# Reshaping a nanobody's interface with Bud32

The target is Bud32, a tRNA A-37 threonylcarbamoyl transferase component from Verrucomicrobiota.

Target sequence: MRDVKDTLRSLVRIGYDGRVWKTFRGPKADERFANEVRILRHLEERGCPFVPRLLESEPDQLRIVTSNCGQRVEHLSEDRAKQIFAELEAYGVRHDDAEVRNITYRASDGRFCVIDFEFATLLDGPST

Starting nanobody, numbered sequentially rather than by an antibody scheme: QVQLVESGGGLVQAGGSLRLSCAASGFTSSIKATYWYRQAPGKEREWVAAIISINGSTRYADSVKGRFTISRDNAKNTVYLQMNSLKPEDTAVYYCNVIALDPSGRARSYWGQGTQVTVSA

Predicted structure:
Amino acid sequence: MRDVKDTLRSLVRIGYDGRVWKTFRGPKADERFANEVRILRHLEERGCPFVPRLLESEPDQLRIVTSNCGQRVEHLSEDRAKQIFAELEAYGVRHDDAEVRNITYRASDGRFCVIDFEFATLLDGPST
Amino acid sequence: QVQLVESGGGLVQAGGSLRLSCAASGFTSSIKATYWYRQAPGKEREWVAAIISINGSTRYADSVKGRFTISRDNAKNTVYLQMNSLKPEDTAVYYCNVIALDPSGRARSYWGQGTQVTVSA
Repeated sequence: MRDVKDTLRSLVRIGYDGRVWKTFRGPKADERFANEVRILRHLEERGCPFVPRLLESEPDQLRIVTSNCGQRVEHLSEDRAKQIFAELEAYGVRHDDAEVRNITYRASDGRFCVIDFEFATLLDGPST
Repeated sequence: QVQLVESGGGLVQAGGSLRLSCAASGFTSSIKATYWYRQAPGKEREWVAAIISINGSTRYADSVKGRFTISRDNAKNTVYLQMNSLKPEDTAVYYCNVIALDPSGRARSYWGQGTQVTVSA
């Protein structure tokens, strides 16, 4: 295991097989875990190709295992980032933390990806 | 007012074909994506197929790949689901789901009322 992020809100590690392990902790960790699982399942159901696939969900540990979407981009124009998050909305999800830090580059297919859905909203759900 | 109307459902024998239609009105040219879902008796609703307006990309659930084809007629603002080699397991109510911009430019999700497909052995 290799640590990628270790904050008050989450621990992110990469396994030797390249899978991403995310543990939710701190304030509202259970709600943030449940929301990310719900959003990732929705996006997979709709066939969104530029988000992590949910491989395992461990509610007792507030931990998920996902596919690897590459490393966060260092530089991306605001207009390009807006286009990527707008493309996500065609899959029924508004990110609600739509910042460049949540965009990665996946070298295997050369695609920009979106990560970190703990605050995201389903477009056909009730207003929050 | 926006409306989605599914049609083309019916009773068909296994191995047969049907073509479903989803006619959209009141949306203008702001539709971002169209999806087909289905719900069999006693089961949860499941995704079947998608067409993304921006790039024309199509996607299918594994259970229907090679048998179902989604397409769009922009002139009629209508999306089709061609269903070939139908199986009894395809029996369900089929729903059209559209992601489109509202008048304020925000993306919204819209659902039709559904059309019944019944495949007999």

All structures and binding effects here are computed predictions, not measurements.

## The face over target Ala90 and Tyr91

Round 1 changes the nanobody's isoleucine 52 to asparagine and serine 109 to tyrosine. Ile52 rests against target Tyr91, and Ser109 against target Asp124. Predicted affinity falls sharply, so the starting design remains the running best. No reliable pose emerges; lost hydrophobic contact or added bulk could be responsible.

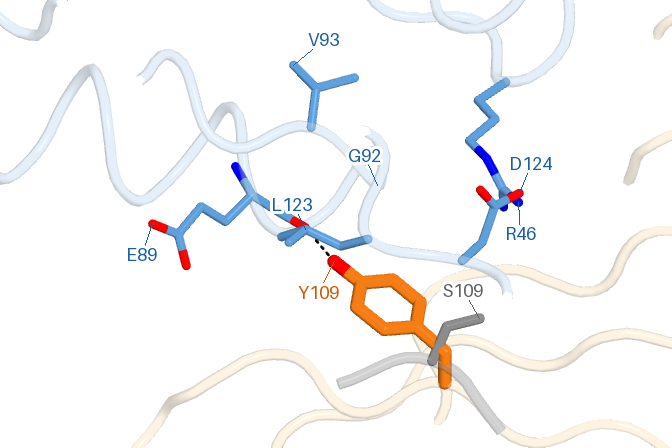
Serine 109 to tyrosine, with the old side chain gray, the new one orange and target residues, including Leu123 and Asp124, blue. Here and below, any dashes link polar atoms that lie close in one sampled model; the text follows the consensus of the predictions, so the two can differ.

Round 2 pairs alanine 33 to leucine with asparagine 55 to proline. Ala33 sits against target Ala90, while Asn55 only grazes target Glu87. The pair is predicted to diminish binding greatly and is dropped. The complex cannot be modelled with confidence. Leucine may crowd a tight spot, or proline may distort CDR2.

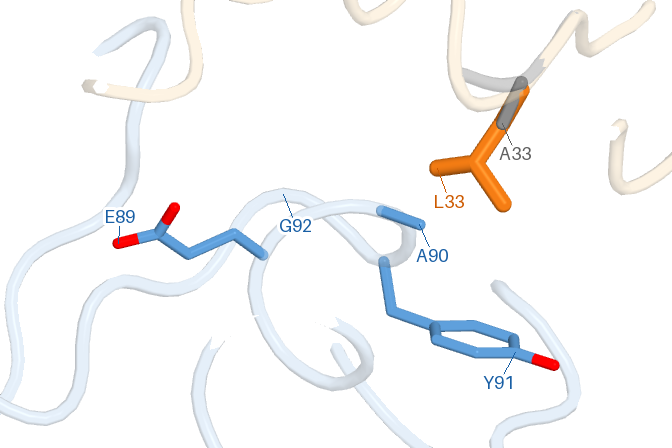
Alanine 33 to leucine, laid onto the earlier pose beside target Glu89, Ala90 and Tyr91.

Round 3 changes tyrosine 35 to arginine in CDR1. The tyrosine lies against target Arg46 and Tyr91 and hydrogen-bonds to the backbone of target Ala90. Predicted affinity rises, making this the running best.

Arg35 forms a salt bridge with target Asp124, which also gains a hydrogen bond from binder Tyr37. Binder Lys32 now pairs with target Glu89, and binder Ile52 meets target Ala90. In exchange, Tyr37 leaves target Glu45, and binder Asn97 loses its hydrogen bond to target Arg46. The likely benefit is a long, positive side chain that reaches an acidic partner.

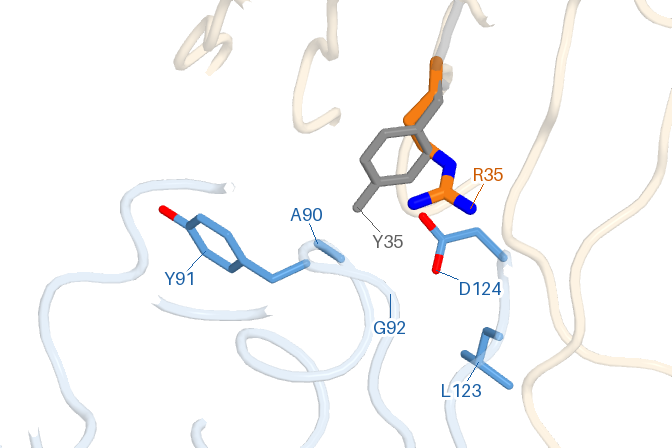
Tyrosine 35 to arginine near target Ala90, Leu123 and Asp124, with the old binder laid onto the new pose.

Round 4 combines arginine 35 to tyrosine with arginine 106 to lysine. Arg35 pairs with target Asp124, and Arg106 with target Asp96, close to the target's like-charged Arg94. Predicted affinity falls, so both arginines stay. Tyr35 returns to target Arg46 and Ala90, while Lys106 finds no steady partner. Both salt bridges vanish, as does the one from binder Lys32 to target Glu89. Lost charge pairing probably matters, though the replacements cannot be weighed separately here.

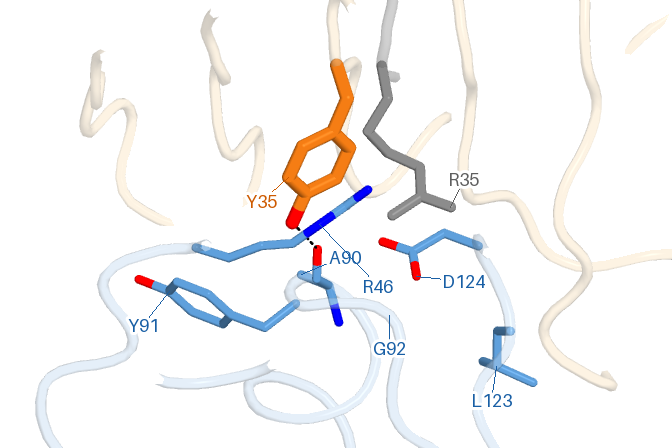
Arginine 35 to tyrosine among target Arg46, Ala90 and Asp124.

In round 5, the replacements are arginine 59 to tryptophan and serine 109 to tryptophan. Arg59 brushes target Arg46, Gly47 and Tyr91; Ser109 touches target Leu123 and hydrogen-bonds to its backbone. Predicted affinity falls steeply, and neither is kept. There is no trustworthy pose to inspect, but either large ring could be hard to accommodate.

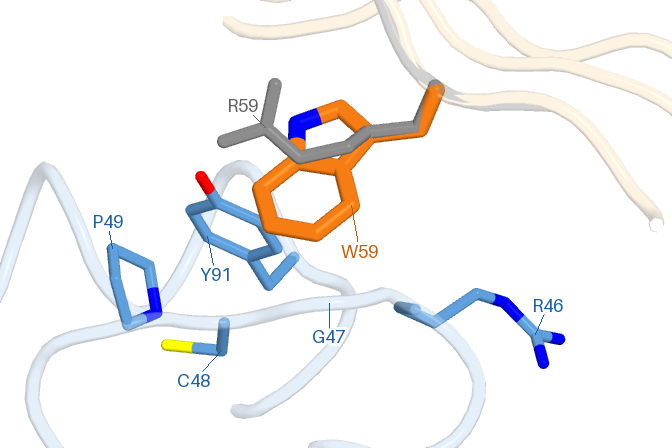
Arginine 59 to tryptophan, laid onto the earlier pose near target Arg46, Gly47 and Tyr91.

Round 6 tries alanine 33 to phenylalanine, at the CDR1 contact with target Ala90. This is predicted to diminish binding severely, so alanine stays. The variant has no dependable placement. Together with the leucine trial in round 2, this suggests room for only a small side chain.

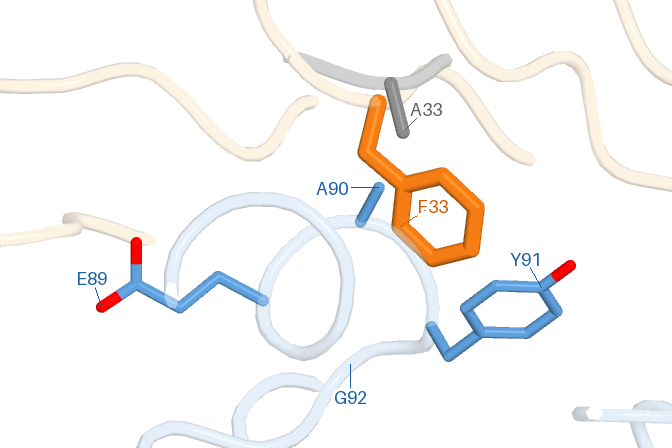
Alanine 33 to phenylalanine, laid onto the earlier pose beside target Glu89, Ala90 and Tyr91.

## The loops around target Glu87, Glu89 and Asp96

Round 7 changes leucine 101 to lysine, at a CDR3 position with no steady target contact. Predicted affinity is essentially unchanged, and the running best keeps leucine. Although binder Ile99 gains contact with target Leu123, the lysine finds no partner, which may explain the indifference.

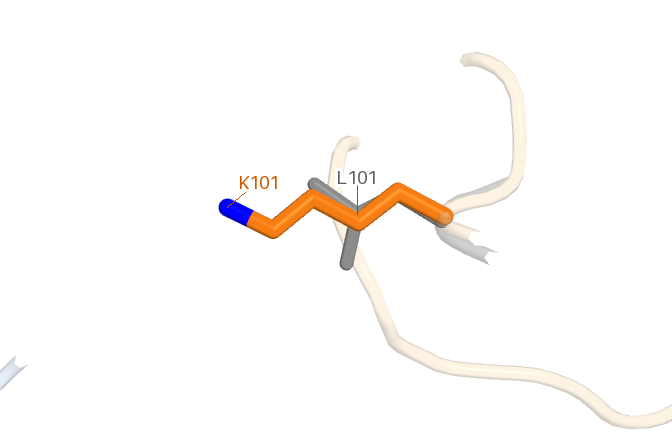
Leucine 101 to lysine, with no target residue close enough to draw.

Round 8 changes arginine 106 to aspartate, at the CDR3 residue that pairs with target Asp96 near target Arg94. Predicted affinity falls a long way, and the replacement is discarded. No convincing pose results. A plausible cause is repulsion between the new carboxylate and target Asp96.

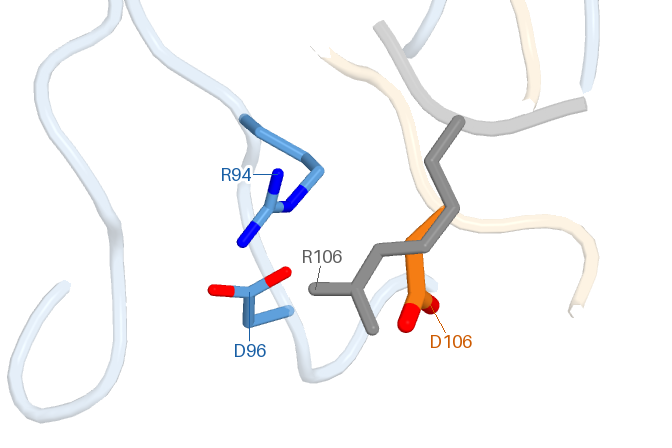
Arginine 106 to aspartate beside target Arg94 and Asp96.

Round 9 takes isoleucine 54 to glutamine in CDR2, where the isoleucine has no lasting target contact. The replacement is predicted to boost binding and joins the running best. Gln54 just reaches target Glu87. An amide may suit that acidic neighbor, but so faint a contact hardly explains the gain.

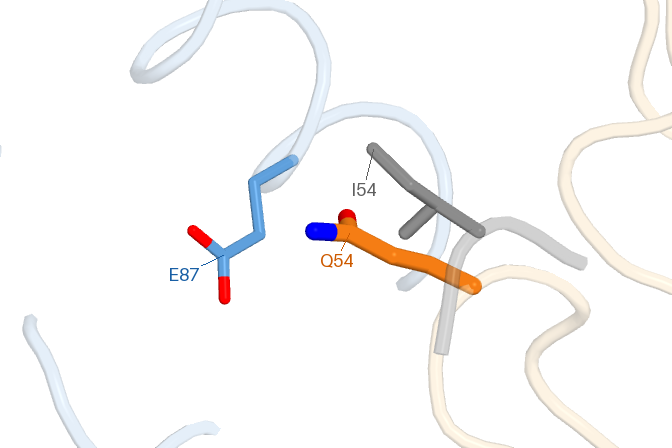
Isoleucine 54 to glutamine near target Glu87.

Round 10 changes lysine 32 to valine, at CDR1's salt bridge to target Glu89. Predicted affinity falls sharply, so lysine stays. Val32 merely skims target Ala86. Binder Trp47 loses target Glu45, and binder Arg59 shifts its packing from target Arg46 to Tyr91. The salt bridge is gone too, but the trouble may lie in shape, since valine branches right beside the backbone.

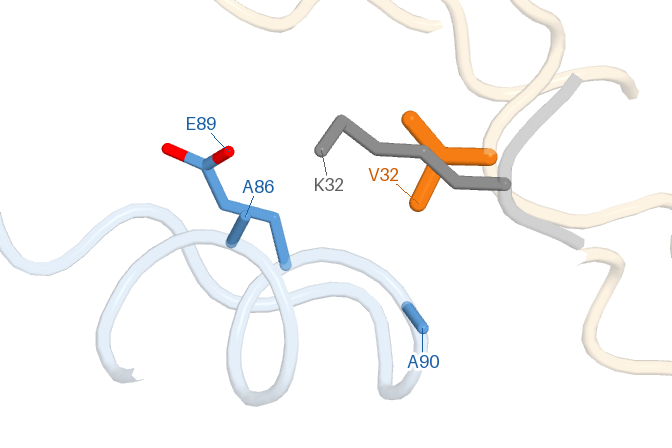
Lysine 32 to valine near target Ala86, Glu89 and Ala90.

## CDR3 along target Arg94 and Leu123

Round 11 changes arginine 108 to glutamine. The arginine hydrogen-bonds to the backbone of target Thr128. Predicted affinity holds about level, and the running best is unchanged. Gln108 lightly touches target Arg94 and Leu123, while binder Ile99 loses target Glu89. The bond to the end of the target chain appears dispensable.

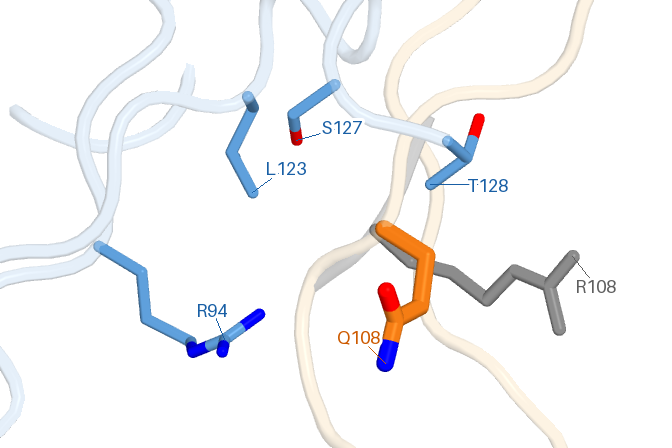
Arginine 108 to glutamine near target Arg94, Leu123 and Thr128.

Round 12 combines arginine 59 to lysine with alanine 107 to tyrosine. Arg59 by now hydrogen-bonds to target Tyr91 and the backbones of target Arg46 and Gly47. Ala107 lies against target Glu89, its backbone bonded to target Arg94. The pair is predicted to diminish binding greatly and is set aside. The pose is uncertain, but lysine may be unable to reproduce arginine's spread of hydrogen bonds, or tyrosine may not fit.

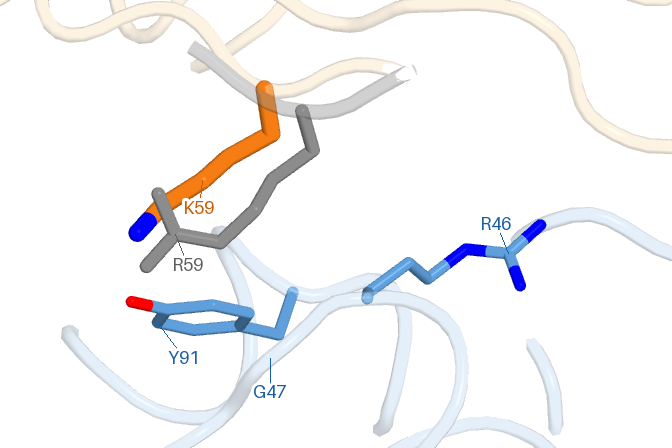
Arginine 59 to lysine beside target Arg46, Gly47 and Tyr91.

Round 13 tries serine 109 to threonine, where the serine touches target Leu123 and bonds to its backbone. Predicted affinity falls, and serine is retained. Thr109 keeps the packing but loses the hydrogen bond. Binder Tyr37 and Ile99 lose packing against target Asp124 and Glu89 respectively, and binder Arg106 loses its salt bridge. The extra methyl may misalign the hydroxyl and nudge the loop.

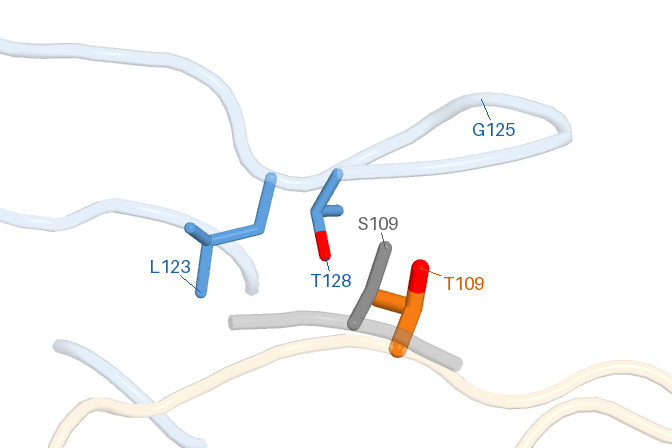
Serine 109 to threonine near target Leu123, Gly125 and Thr128.

## The target helix from Ala86 to Tyr91

Round 14 changes lysine 32 to asparagine, again at the salt bridge to target Glu89. Predicted affinity scarcely moves, and lysine stays. Asn32 makes only glancing contact with target Ala86, Glu89 and Ala90. The bridge thus seems expendable, which supports shape as valine's problem.

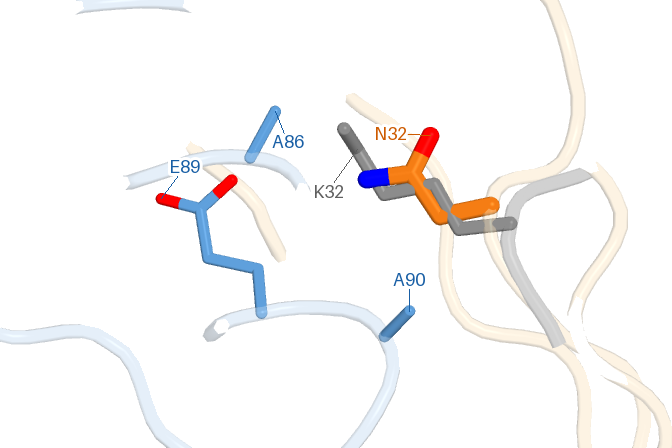
Lysine 32 to asparagine near target Ala86, Glu89 and Ala90.

Round 15 pairs lysine 32 to leucine with leucine 101 to lysine. Lys32 holds the bridge to target Glu89, which Leu101 only brushes. Together they are predicted to boost binding, and both enter the running best.

Leu32 settles against target Ala90 while Lys101 takes over the bridge. Binder Arg59 gains packing against target Tyr91, and binder Ser109 a backbone hydrogen bond to target Ser127. Binder Trp47 loses target Glu45, and binder Arg106 its bridge to target Asp96. Since Lys101 alone was neutral on an earlier design, the replacements may cooperate, one adding hydrophobic contact as the other supplies the charge.

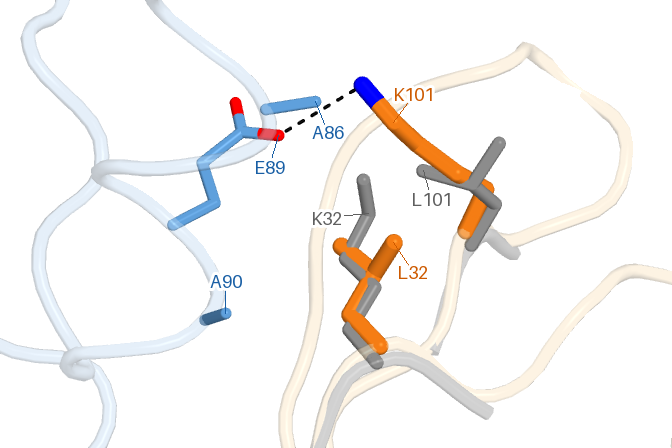
Lysine 32 to leucine and leucine 101 to lysine beside target Ala86, Glu89 and Ala90.

Round 16 changes isoleucine 99 to lysine in CDR3, where the isoleucine nestles against target Glu89 and Leu123. Predicted affinity falls drastically, so isoleucine remains. No credible pose is found. Despite the nearby glutamate, this looks like a packing site where burying a charge is costly.

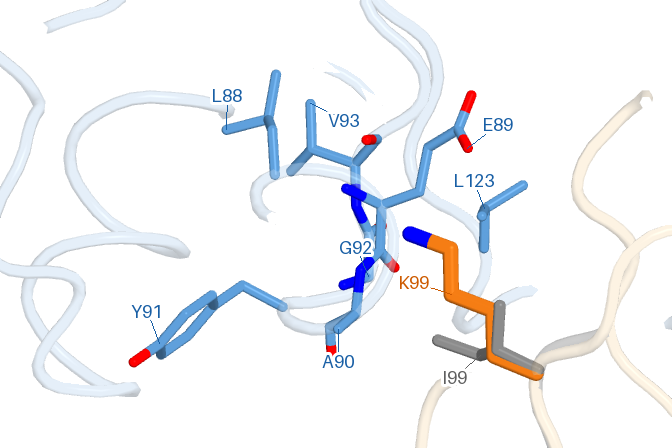
Isoleucine 99 to lysine, laid onto the earlier pose near target Glu89, Gly92 and Leu123.

Round 17 takes glutamine 54 to isoleucine. The glutamine grazes target Gln83 and Glu87. Predicted affinity is much the same, and glutamine is kept. Ile54 has no steady partner, binder Ser109 loses its bond to target Ser127, and binder Trp111 leaves target Asp124. Glutamine's earlier advantage apparently depends on the surrounding design.

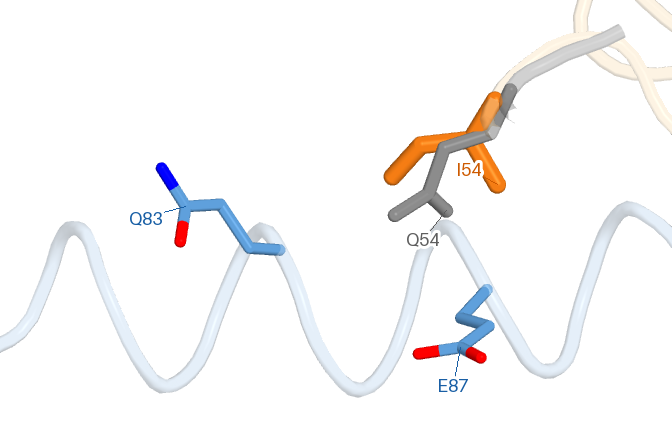
Glutamine 54 to isoleucine near target Gln83 and Glu87.

Round 18 combines glutamine 54 to tyrosine with lysine 101 to histidine. Gln54 lightly touches target Gln83 and Glu87, and Lys101 pairs with target Glu89. Predicted affinity rises, and both are kept.

Tyr54 lies across target Glu87, Ala90 and Tyr91, while His101 holds target Glu89 through a hydrogen bond. Binder Arg59 trades packing against target Tyr91 for Gly47, binder Ala107 gains packing against target Arg94, and binder Ser109 loses its bond to target Ser127. The tyrosine ring's broad coverage of the helix is a plausible explanation, but neither replacement is tested alone.

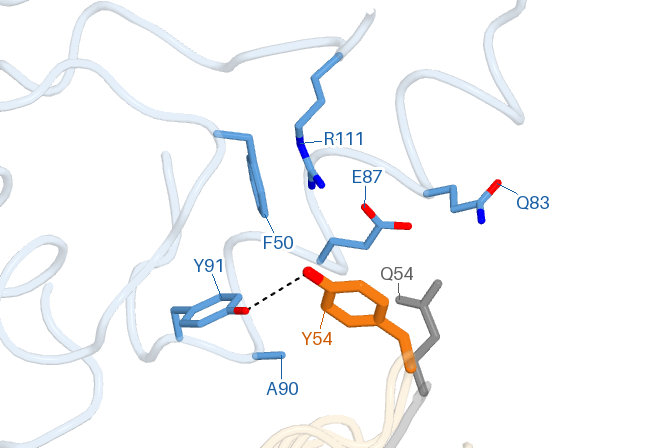
Glutamine 54 to tyrosine beside target Glu87, Ala90 and Tyr91.

## The whole interface

The round 18 design is the best overall, with predicted affinity far above the start. It carries lysine 32 to leucine, tyrosine 35 to arginine, isoleucine 54 to tyrosine and leucine 101 to histidine.

Final nanobody: QVQLVESGGGLVQAGGSLRLSCAASGFTSSILATRWYRQAPGKEREWVAAIISYNGSTRYADSVKGRFTISRDNAKNTVYLQMNSLKPEDTAVYYCNVIAHDPSGRARSYWGQGTQVTVSA

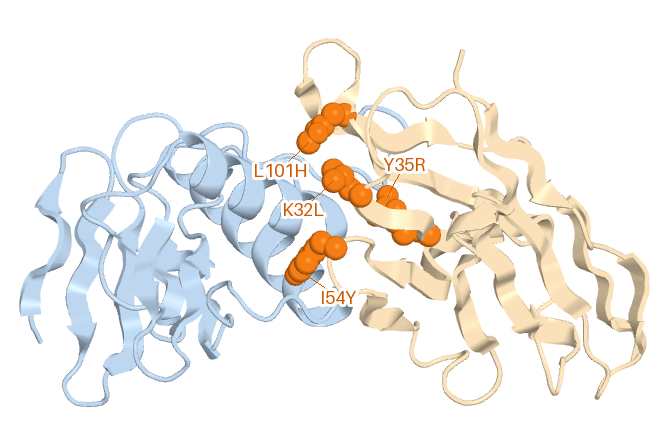
The final complex, with the target pale blue, the binder pale orange and side chains that differ from the start as orange spheres.

The predictions favor a binder that covers the target's helix from Glu87 to Tyr91 with hydrophobic and aromatic side chains: Leu32, a small Ala33, Ile52, Tyr54 and Ile99. Around that patch they favor well-placed polar partners. Binder Arg35 and Tyr37 engage target Asp124, binder Arg59 bonds to the target backbone at Arg46 and Gly47, and binder Ser109 bonds to it at Leu123. With leucine at binder position 32, a lysine or histidine at 101 can serve target Glu89.

On the binder, the predictions argue against bulk at 33, valine at 32, lysine at 99, a negative charge at 106, and even one extra methyl group at 109.